User: What surface of the target does this antibody Fv cover?

The target is the ribonuclease P protein component from Heliobacteriaceae: MLARHYRLRRNEDFQKVYKRGKSYGGQYVVLYRLQPRLPDIPSCRRFGFSVSSKVGKANVRNRVKRMLREICRRHGLRADDGSDIILIARSKIKGIPFRQVEQDVIKLFKRAKLGPGG

The starting binder is: VH: QVQLVESGGGVVRPGRSLRLSCAASGFDSDDYEMNWVRQAPGKGLEWVAYILTLVGLKYYRDSVKGRFTISRDDSKNTLYLQMNSLRTEDTAVYYCARGGGFTYSDSDPISGMDVWGLGTTVTVSS VL: DIVMTQSPLSLSVTPGEPASISCRSSQSLLYGNREPFLDWYLQKPGHSPQLLIYLVSKRLSGVPDRFSGSGSGTEYTLKISRVEAEDVGVYYCMQDTGFPYTFGQGTKLEIK

Predicted complex (target, then binder):
């Protein structure tokens, strides 16, 4: 379970990331990254999750969010660089196994310089 | 071929409504920031509205907030601008423009408005 | 709102000569260490606008290399190293750092 202090929750914070962050497109997931205004000050990463309405009804969307949270727990807590990160599930994610989505996100982390060894 | 085609312009009296359409082809507009930009006769360019459908994000210039609504129909790959309570100062050519998109790539995406339609003319006069 | 101010508003250029257009923003377009969201557009007579340059200096595919962009902070420049007849039109800078997106007033380029 991704701990609460690693979660981006406020709508204002999401809008700031969408407005000023860099985006990286994967096969099933889109990643936004916003680096902190003062990058020399260490702080923990925060993760937000958004699932397109085209993915399905609320129960399907909540399953997808839980999957993305677990992927971030496994692979996203490498450094406290203060980045705000949003993962957005595309409609193509529907019915895709955890491991395939996981590989997609790992590639996004590499492209966004968030993963091990970049 | 990547293309945007606007329609729905016309001549209307102040206070009336129009709905502009922008049909996208050659790409899925759900994956792109989409914009309306207008140009009054003999004047410069003015941004009007923005949508990023993937996350439900919409923005408007202040002078049209509460009167204009941007939306998208996924089944038709078509962007709309519903224009209510039209004023003479809304008279312009209205362009649909594609902004930055989500493509699978190792490089940063293009961030500017790289595809434009031909425009549709709205005239608001009494 | 970020005000974008272009100068000059009009240019008359002999073919083959260089041209330079300035764009000043009312506040810095810098955010952290990323390139500013500053674009340049050309609107040829009777046509829709077309993107030339994005992220200050990146040419869109198909744009001739005689076009170059530069700048930082509040000051940005579009240069045409050798103006050709097809370059006639109105040039706009635009910031998309934040909403509302704002254009400069336009610079009309004409051939002498």
């Amino acid at each position: 379970m991704l701990a609460r202090h690693y979660r981006l929750r406020r709508n204002e914070d999401f809008q700031k990331v969408y407005k000023r962050g860099k985006s990286y497109g994967g096969q099933y997931v889109v990643l936004y990254r916003l680096q902190p205004r003062l990058p020399d000050i260490p702080s923990c990463r925060r993760f937000g999750f958004s699932v397109s309405s085209k993915v399905g009804k609320a129960n399907v969307r909540n399953r997808v969010k839980r999957m993305l949270r677990e992927i971030c727990r496994r692979h996203g807590l490498r450094a406290d660089d203060g980045s705000d990160i949003i993962l957005i599930a595309r409609s193509k994610i529907k019915g895709i196994p955890f491991r395939q989505v996981e590989q997609d996100v790992i590639k996004l982390f590499k492209r966004a310089k968030l993963g091990p060894g970049g | 071929q990547v293309q945007l085609v606007e329609s729905g312009g016309g001549v209307v009296r102040p206070g009336r409504s129009l709905r502009l359409s922008c049909a996208a082809s050659g790409f899925d507009s759900d994956d792109y920031e989409m914009n309306w930009v207008r140009q009054a006769p003999g004047k410069g360019l003015e941004w009007v509205a923005y949508i990023l459908t993937l996350v439900g994000l919409k923005y408007y210039r202040d002078s049209v907030k509460g009167r204009f609504t941007i939306s998208r129909d996924d089944s038709k790959n078509t962007l709309y601008l519903q224009m209510n309570s039209l004023r003479t100062e809304d008279t312009a050519v209205y362009y649909c423009a594609r902004g930055g998109g989500f493509t699978y790539s190792d490089s940063d995406p293009i961030s500017g408005m790289d595809v434009w339609g031909l425009g549709t003319t709205v005239t608001v006069s009494s | 709102d970020i005000v974008m101010t272009q100068s000059p508003l009009s240019l008359s250029v002999t073919p083959g000569e260089p041209a330079s257009i300035s764009c000043r923003s009312s506040q810095s377009l810098l955010y952290g260490n990323r390139e500013p969201f500053l674009d340049w557009y050309l609107q040829k007579p009777g046509h829709s606008p077309q993107l030339l340059i994005y992220l200050v200096s990146k040419r869109l595919s198909g744009v001739p290399d005689r076009f170059s962009g530069s700048g930082s902070g509040t000051e940005y420049t579009l240069k045409i190293s050798r103006v050709e007849a097809e370059d006639v039109g109105v040039y706009y800078c635009m910031q998309d750092t934040g909403f509302p997106y704002t254009f400069g007033q336009g610079t009309k380029l004409e051939i002498k």

Reply: The site spans a helix rich in lysine and arginine, neighbouring strands with exposed hydrophobic side chains, and nearby loops. All structures and binding effects here are computed, with none measured. Binder residues carry HC or LC for heavy or light chain, and unprefixed residues are the target's. Numbering is sequential along each chain.

User: How does HC P109D/LC T97E, in the two CDR3 loops, alter recognition?

Reply: The starting binder has no reliable pose, so its contacts are unknown. Predicted recognition worsens. The mutant cannot be placed reliably either, leaving the decline unexplained. The starting design remains the baseline.

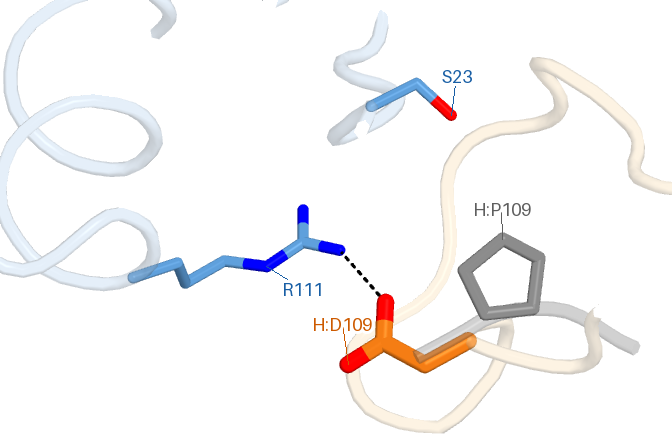
HC P109D is shown with S23 and R111, the old side chain gray, the new one orange and target residues blue. Each close-up shows one of several predicted models, with close polar atoms joined by dashes; some don't hold up in repeat predictions, and the text doesn't count them.

User: Is HC F102V, in CDR-H3, a favourable change?

Reply: The phenylalanine's contacts are likewise unknown. The substitution is predicted to be highly favourable and becomes the baseline. The binder now takes a defined pose, with the valine against Y24 and V30. This hydrophobic patch probably fits a compact side chain better than a ring.

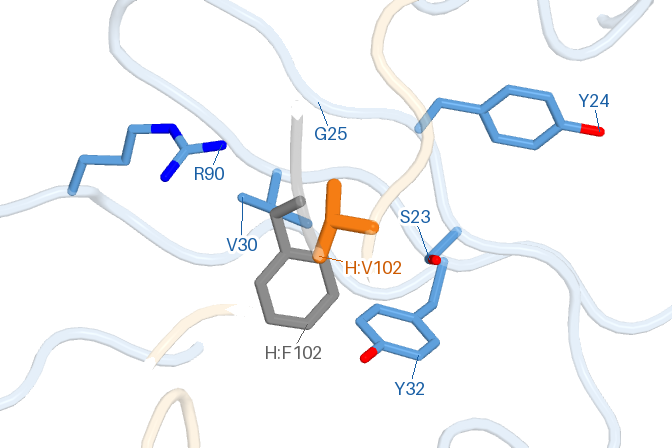
HC F102V is shown with Y24, V30 and Y32.

User: Is the interaction likely to be reinforced by HC S105Y/LC R34G?

Reply: The HC S105 backbone hydrogen-bonds to R111. LC R34, in CDR-L1, bonds to the R20 and G21 backbones and rests against K22. The modelled interaction is undermined. Tyrosine only grazes R111, glycine makes no lasting contact, and LC Y31 leaves R37. Either substitution could be responsible.

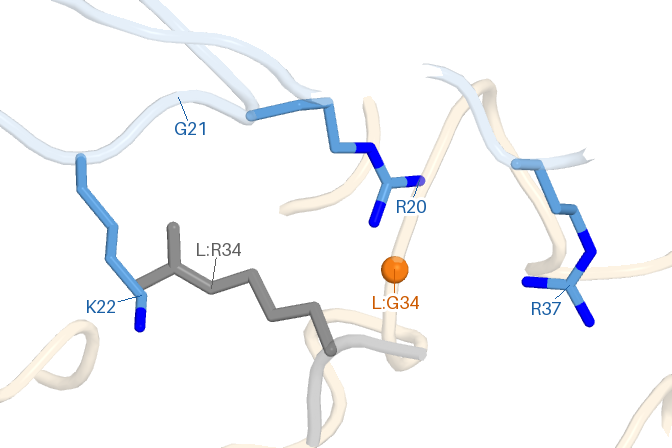
LC R34G is shown with R20, G21, K22 and R37.

User: What would you anticipate from HC L52I/LC D96V?

Reply: HC L52, in CDR-H2, brushes Y32, and the LC D96 backbone, in CDR-L3, hydrogen-bonds to K19. A decline is predicted. Isoleucine meets Y18, but the K19 bond disappears and HC L57 leaves Q15. Those losses may outweigh the new packing.

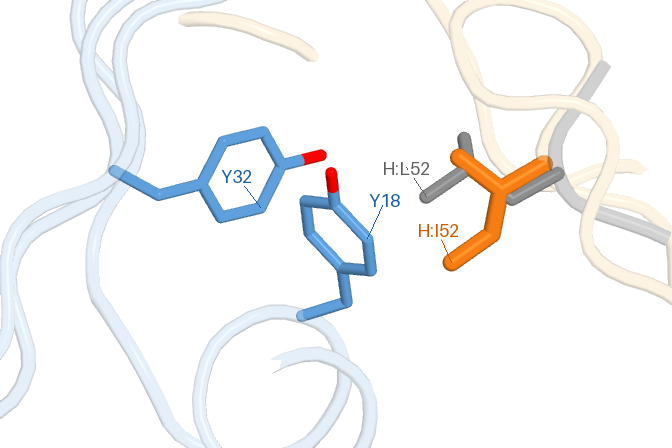
HC L52I is shown with Y18 and Y32.

User: Which binds more tightly, HC L54V/LC T97S or the baseline?

Reply: HC L54, in CDR-H2, lies against V30 and I88, while LC T97 skims K19 and R20. The baseline is predicted to bind more tightly. Serine keeps the light contacts, but valine loses I88, plausibly because it is shorter. HC Y104 gains G26 and HC L57 loses Q15, so the effect may extend further.

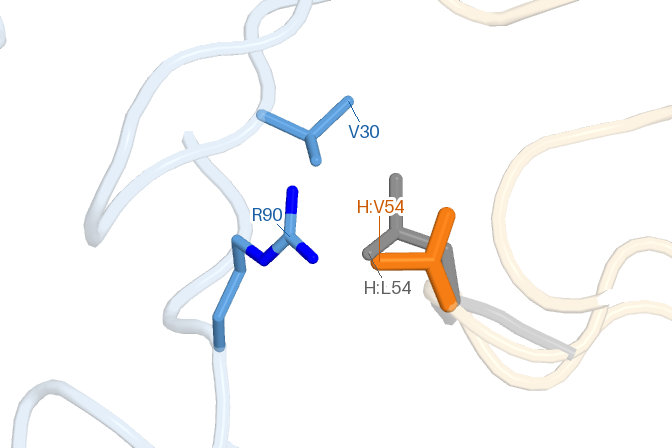
HC L54V is shown with V30 and R90, the old binder overlaid on the new pose.

User: Should I prioritize LC R34I when choosing binders to make?

Reply: This is the arginine contacting R20, G21 and K22. There is no particular reason to, as predicted binding is about the same. Isoleucine only brushes R20 and L34, suggesting that the arginine's hydrogen bonds add little net benefit. The baseline keeps arginine.

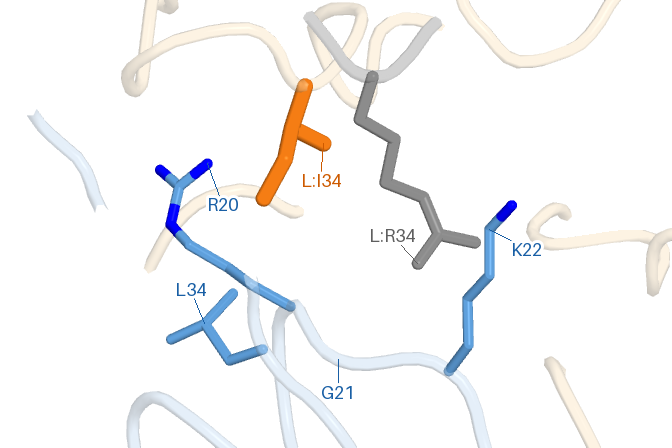
LC R34I is shown with R20, G21, K22 and L34.

User: How does HC T103Y/LC Y101F alter recognition?

Reply: The HC T103 backbone hydrogen-bonds to R111 and the G25 backbone. LC Y101, in CDR-L3, lies against K19 and bonds to it. Computed recognition worsens. The backbone bonds survive, but phenylalanine cannot hydrogen-bond to K19, and HC V102 loses Y24. A bulky neighbour may disturb that valine, though the pair does not isolate the cause.

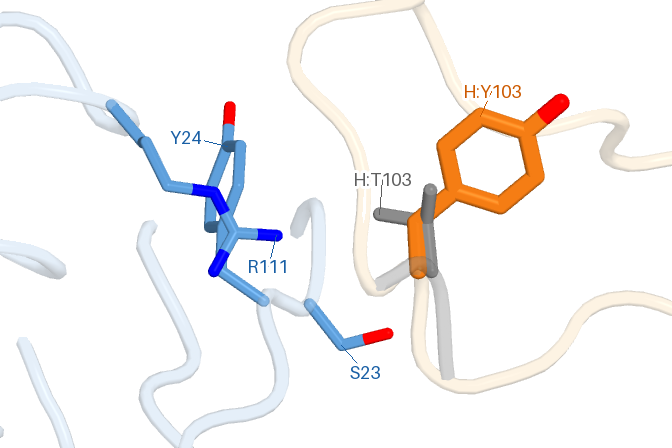
HC T103Y is shown with S23, Y24 and R111.

User: Could you say whether HC S105W is favourable?

Reply: The serine, in CDR-H3, bonds to R111 through its backbone. The prediction is strongly unfavourable, and the mutant has no dependable pose. Together with the earlier tyrosine mutant, this suggests that large aromatic rings fit poorly here.

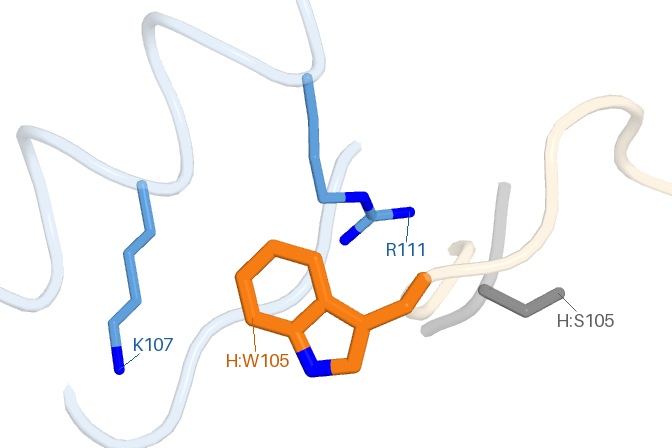
HC S105W is shown with K107 and R111.

User: Is LC Y101M likely to reinforce the interaction?

Reply: The tyrosine gives K19 both packing and a hydrogen bond. The modelled interaction stays about as it is, and the baseline stands. Methionine hardly reaches K19, but LC D96 gains a salt bridge to that lysine and the LC T97 backbone bonds to R20, which may compensate.

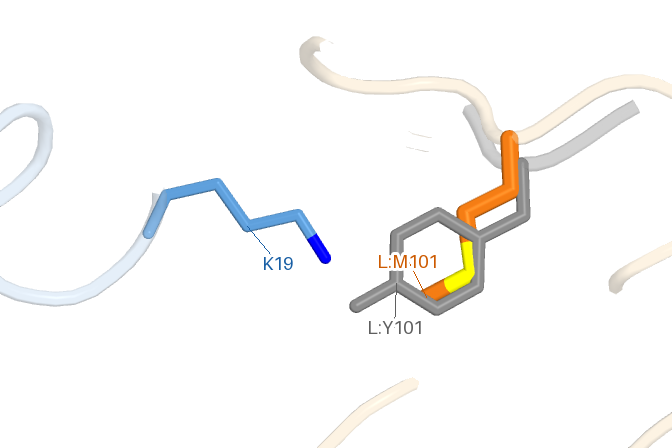
LC Y101M is shown with K19.

User: What outcome would you expect from HC V102L?

Reply: The valine sits against Y24 and V30. A steep decline is predicted, with no trustworthy pose. Leucine and phenylalanine are both hydrophobic, yet both leave the pose unresolved, so valine's small, beta-branched shape probably matters.

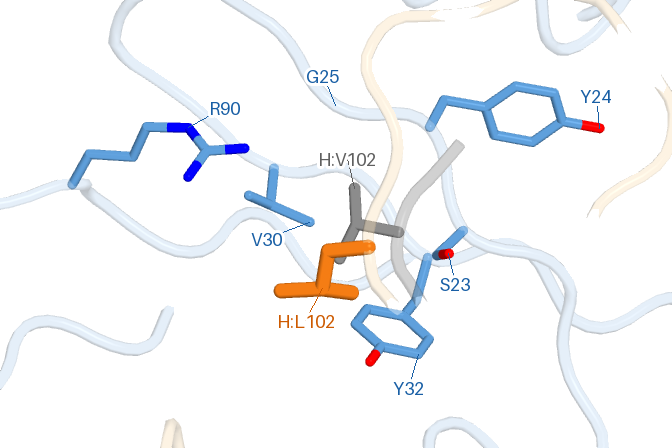
HC V102L is shown with Y24, V30 and Y32.

User: Compare HC G100K/LC D96N with the baseline: which binds more tightly?

Reply: HC G100, in CDR-H3, has no stable contact, and the LC D96 backbone bonds to K19. The mutant is predicted to bind far more tightly and becomes the baseline. Lysine hydrogen-bonds to the K19 backbone, while asparagine preserves the existing bond. HC D108 gains a salt bridge to K22, although LC Y31 leaves L34 and LC F99 leaves K19. Lysine may suit the exposed carbonyls at the helix end, but neither substitution can take sole credit.

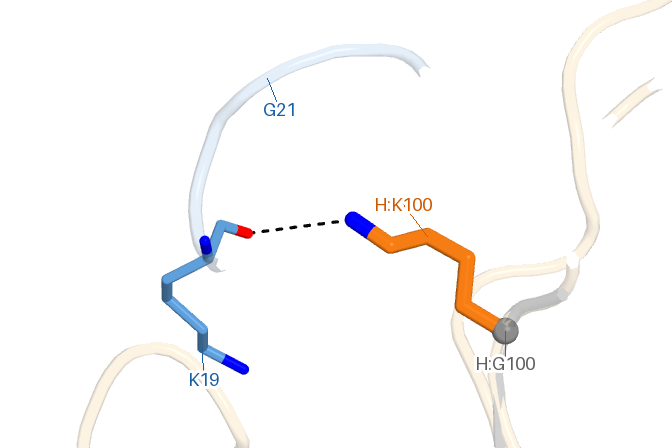
HC G100K is shown with K19 and G21.

User: Does LC F37I/LC Y101L deserve priority?

Reply: LC F37, in CDR-L1, rests on K19, and LC Y101 hydrogen-bonds to it. Expected binding is essentially unchanged, so the baseline stays. Isoleucine keeps the packing, while leucine only grazes K19 and LC N96 loses its bond there. New contacts may offset this: HC K100 with G21, LC Y31 with L34, and LC T97 with R20.

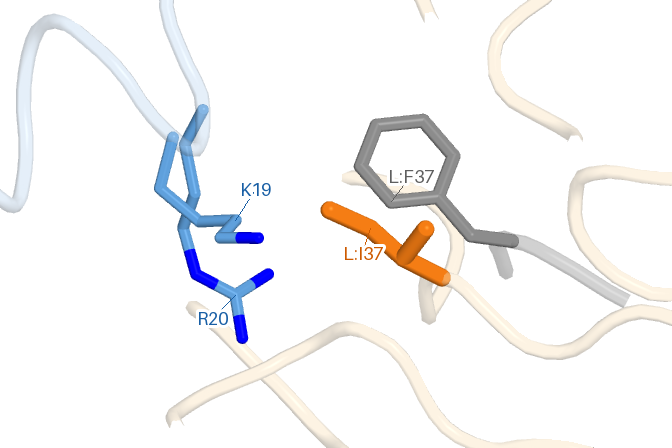
LC F37I is shown with K19 and R20.

User: What does HC P109Q/HC S111Y do to recognition?

Reply: Neither original CDR-H3 residue touches the target consistently. Predicted recognition improves, and both substitutions join the baseline. Glutamine hydrogen-bonds to the backbone and side chain of S23, and tyrosine to the R20 backbone. HC K100 adds a bond to G21, HC T103 adds one to R111, and LC R34 meets Q35, although the HC D108 salt bridge is lost. The longer polar side chains seem to reach groups their predecessors cannot.

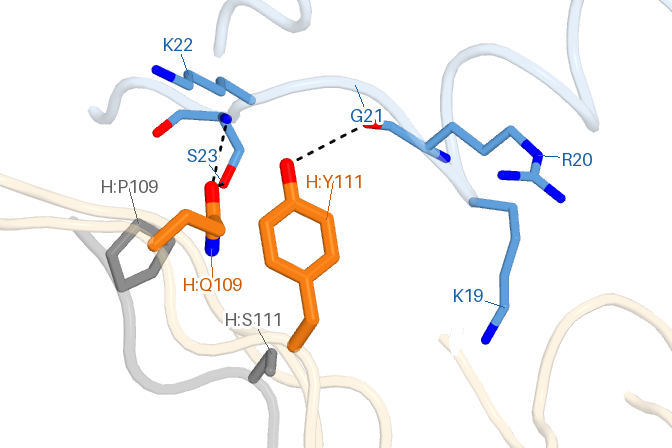
HC P109Q/HC S111Y is shown with R20, K22 and S23.

User: Is HC T103H/HC Q109N a favourable change?

Reply: HC T103 now hydrogen-bonds to S23, G25 and R111, and HC Q109 to S23. The pair is computed to be very unfavourable. Histidine retains only the backbone pairing with G25, and asparagine has no lasting contact. HC S105 loses R111, and LC R34 trades Q35 for R20. A bulkier ring and a shorter amide probably disrupt the network along this strand, in unknown shares.

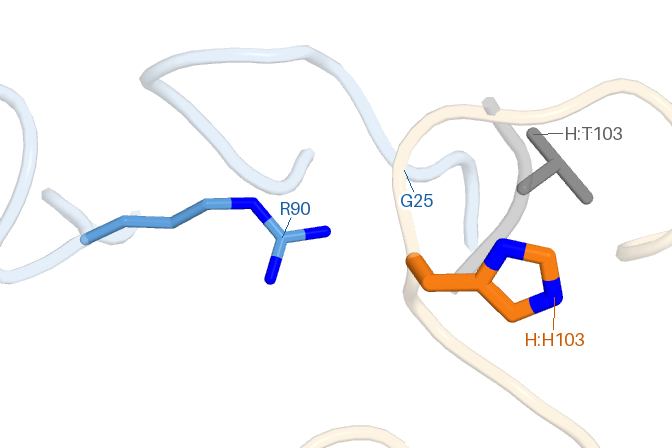
HC T103H is shown with G25 and R90, the old binder overlaid on the new pose.

User: Would HC K100N/LC T97V reinforce the interaction?

Reply: HC K100 bonds to the backbones of Y18, K19 and G21, while LC T97 skims K19 and R20. The predicted interaction is undermined. Asparagine merely brushes G21, valine brushes R20, and LC R34 loses Q35. The loss of lysine's reach and charge is a plausible cause, though it is not isolated.

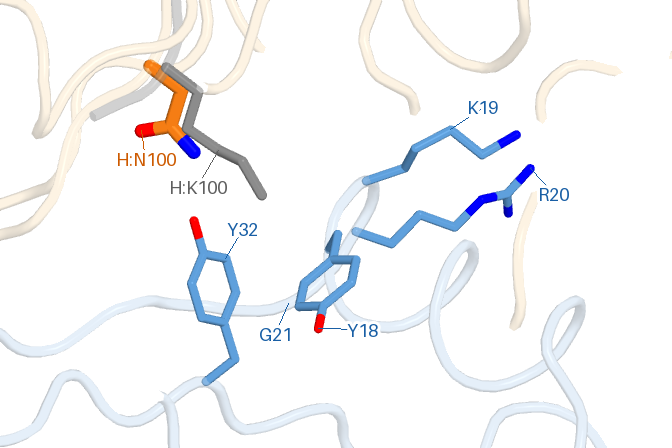
HC K100N is shown with Y18, K19 and G21.

User: What would you anticipate from HC Y59Q/HC G101V?

Reply: HC Y59, in CDR-H2, hydrogen-bonds to Q15, and the HC G101 backbone to S23. A large decline is predicted. Both bonds fade to glancing contacts. HC K100 also loses Y18, HC V102 loses V30, and HC D31 loses its salt bridge to R90, despite some light-chain gains. Valine may distort CDR-H3 where glycine fits, but the tyrosine's loss could matter too.

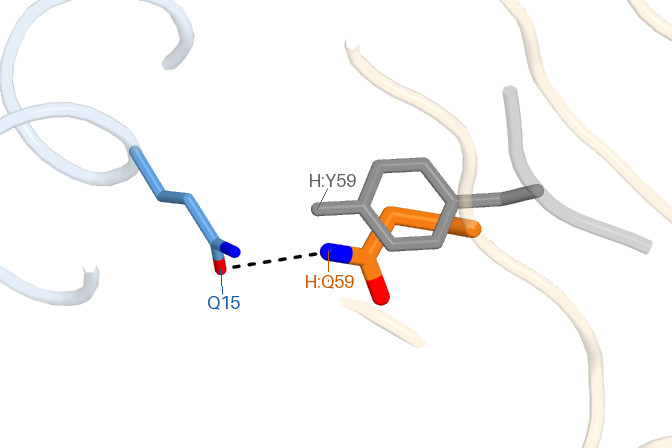
HC Y59Q is shown with Q15.

User: Which design comes out best, and what does this target want from a binder?

Reply: The best carries HC G100K/HC F102V/HC P109Q/HC S111Y/LC D96N. It has a confidently modelled interface and is predicted to bind far better than the start.

Its sequence is: VH: QVQLVESGGGVVRPGRSLRLSCAASGFDSDDYEMNWVRQAPGKGLEWVAYILTLVGLKYYRDSVKGRFTISRDDSKNTLYLQMNSLRTEDTAVYYCARGKGVTYSDSDQIYGMDVWGLGTTVTVSS VL: DIVMTQSPLSLSVTPGEPASISCRSSQSLLYGNREPFLDWYLQKPGHSPQLLIYLVSKRLSGVPDRFSGSGSGTEYTLKISRVEAEDVGVYYCMQNTGFPYTFGQGTKLEIK

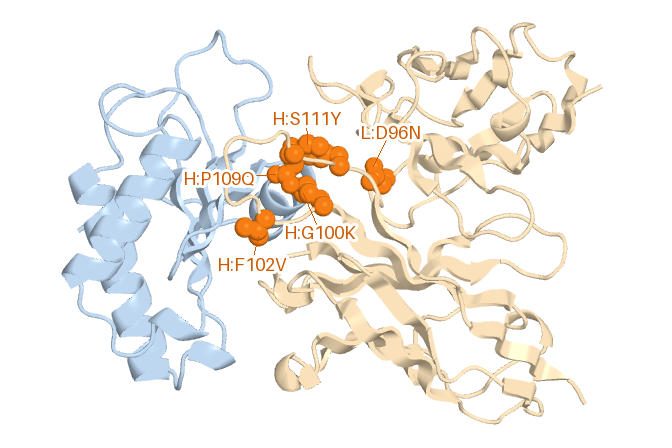
The final complex shows the target in pale blue and the binder in pale orange, with substituted side chains as orange spheres.

The predictions favour a CDR-H3 that combines close hydrophobic fit with hydrogen bonds to the target's backbone. The clearest preference is valine at HC 102, against Y24 and V30. Paired substitutions support lysine at HC 100 for the helix end, glycine at HC 101 and threonine at HC 103 along the strand, and long polar side chains at HC 109 and HC 111.

Around that loop, hydrophobic HC L54, HC V55 and HC L57 cover Y18, V30 and I88, and HC Y59 bonds to Q15. Acidic HC D30 and HC D31 pair with K54 and R90. The light chain surrounds K19 and R20 and appears more tolerant, accepting isoleucine at LC 34 or methionine at LC 101.

The predictions disfavour leucine or phenylalanine at HC 102 and tryptophan at HC 105. With less certainty, because the substitutions come in pairs, they also discourage added bulk at HC 101 or HC 103 and shorter side chains at HC 54, HC 100 or HC 109.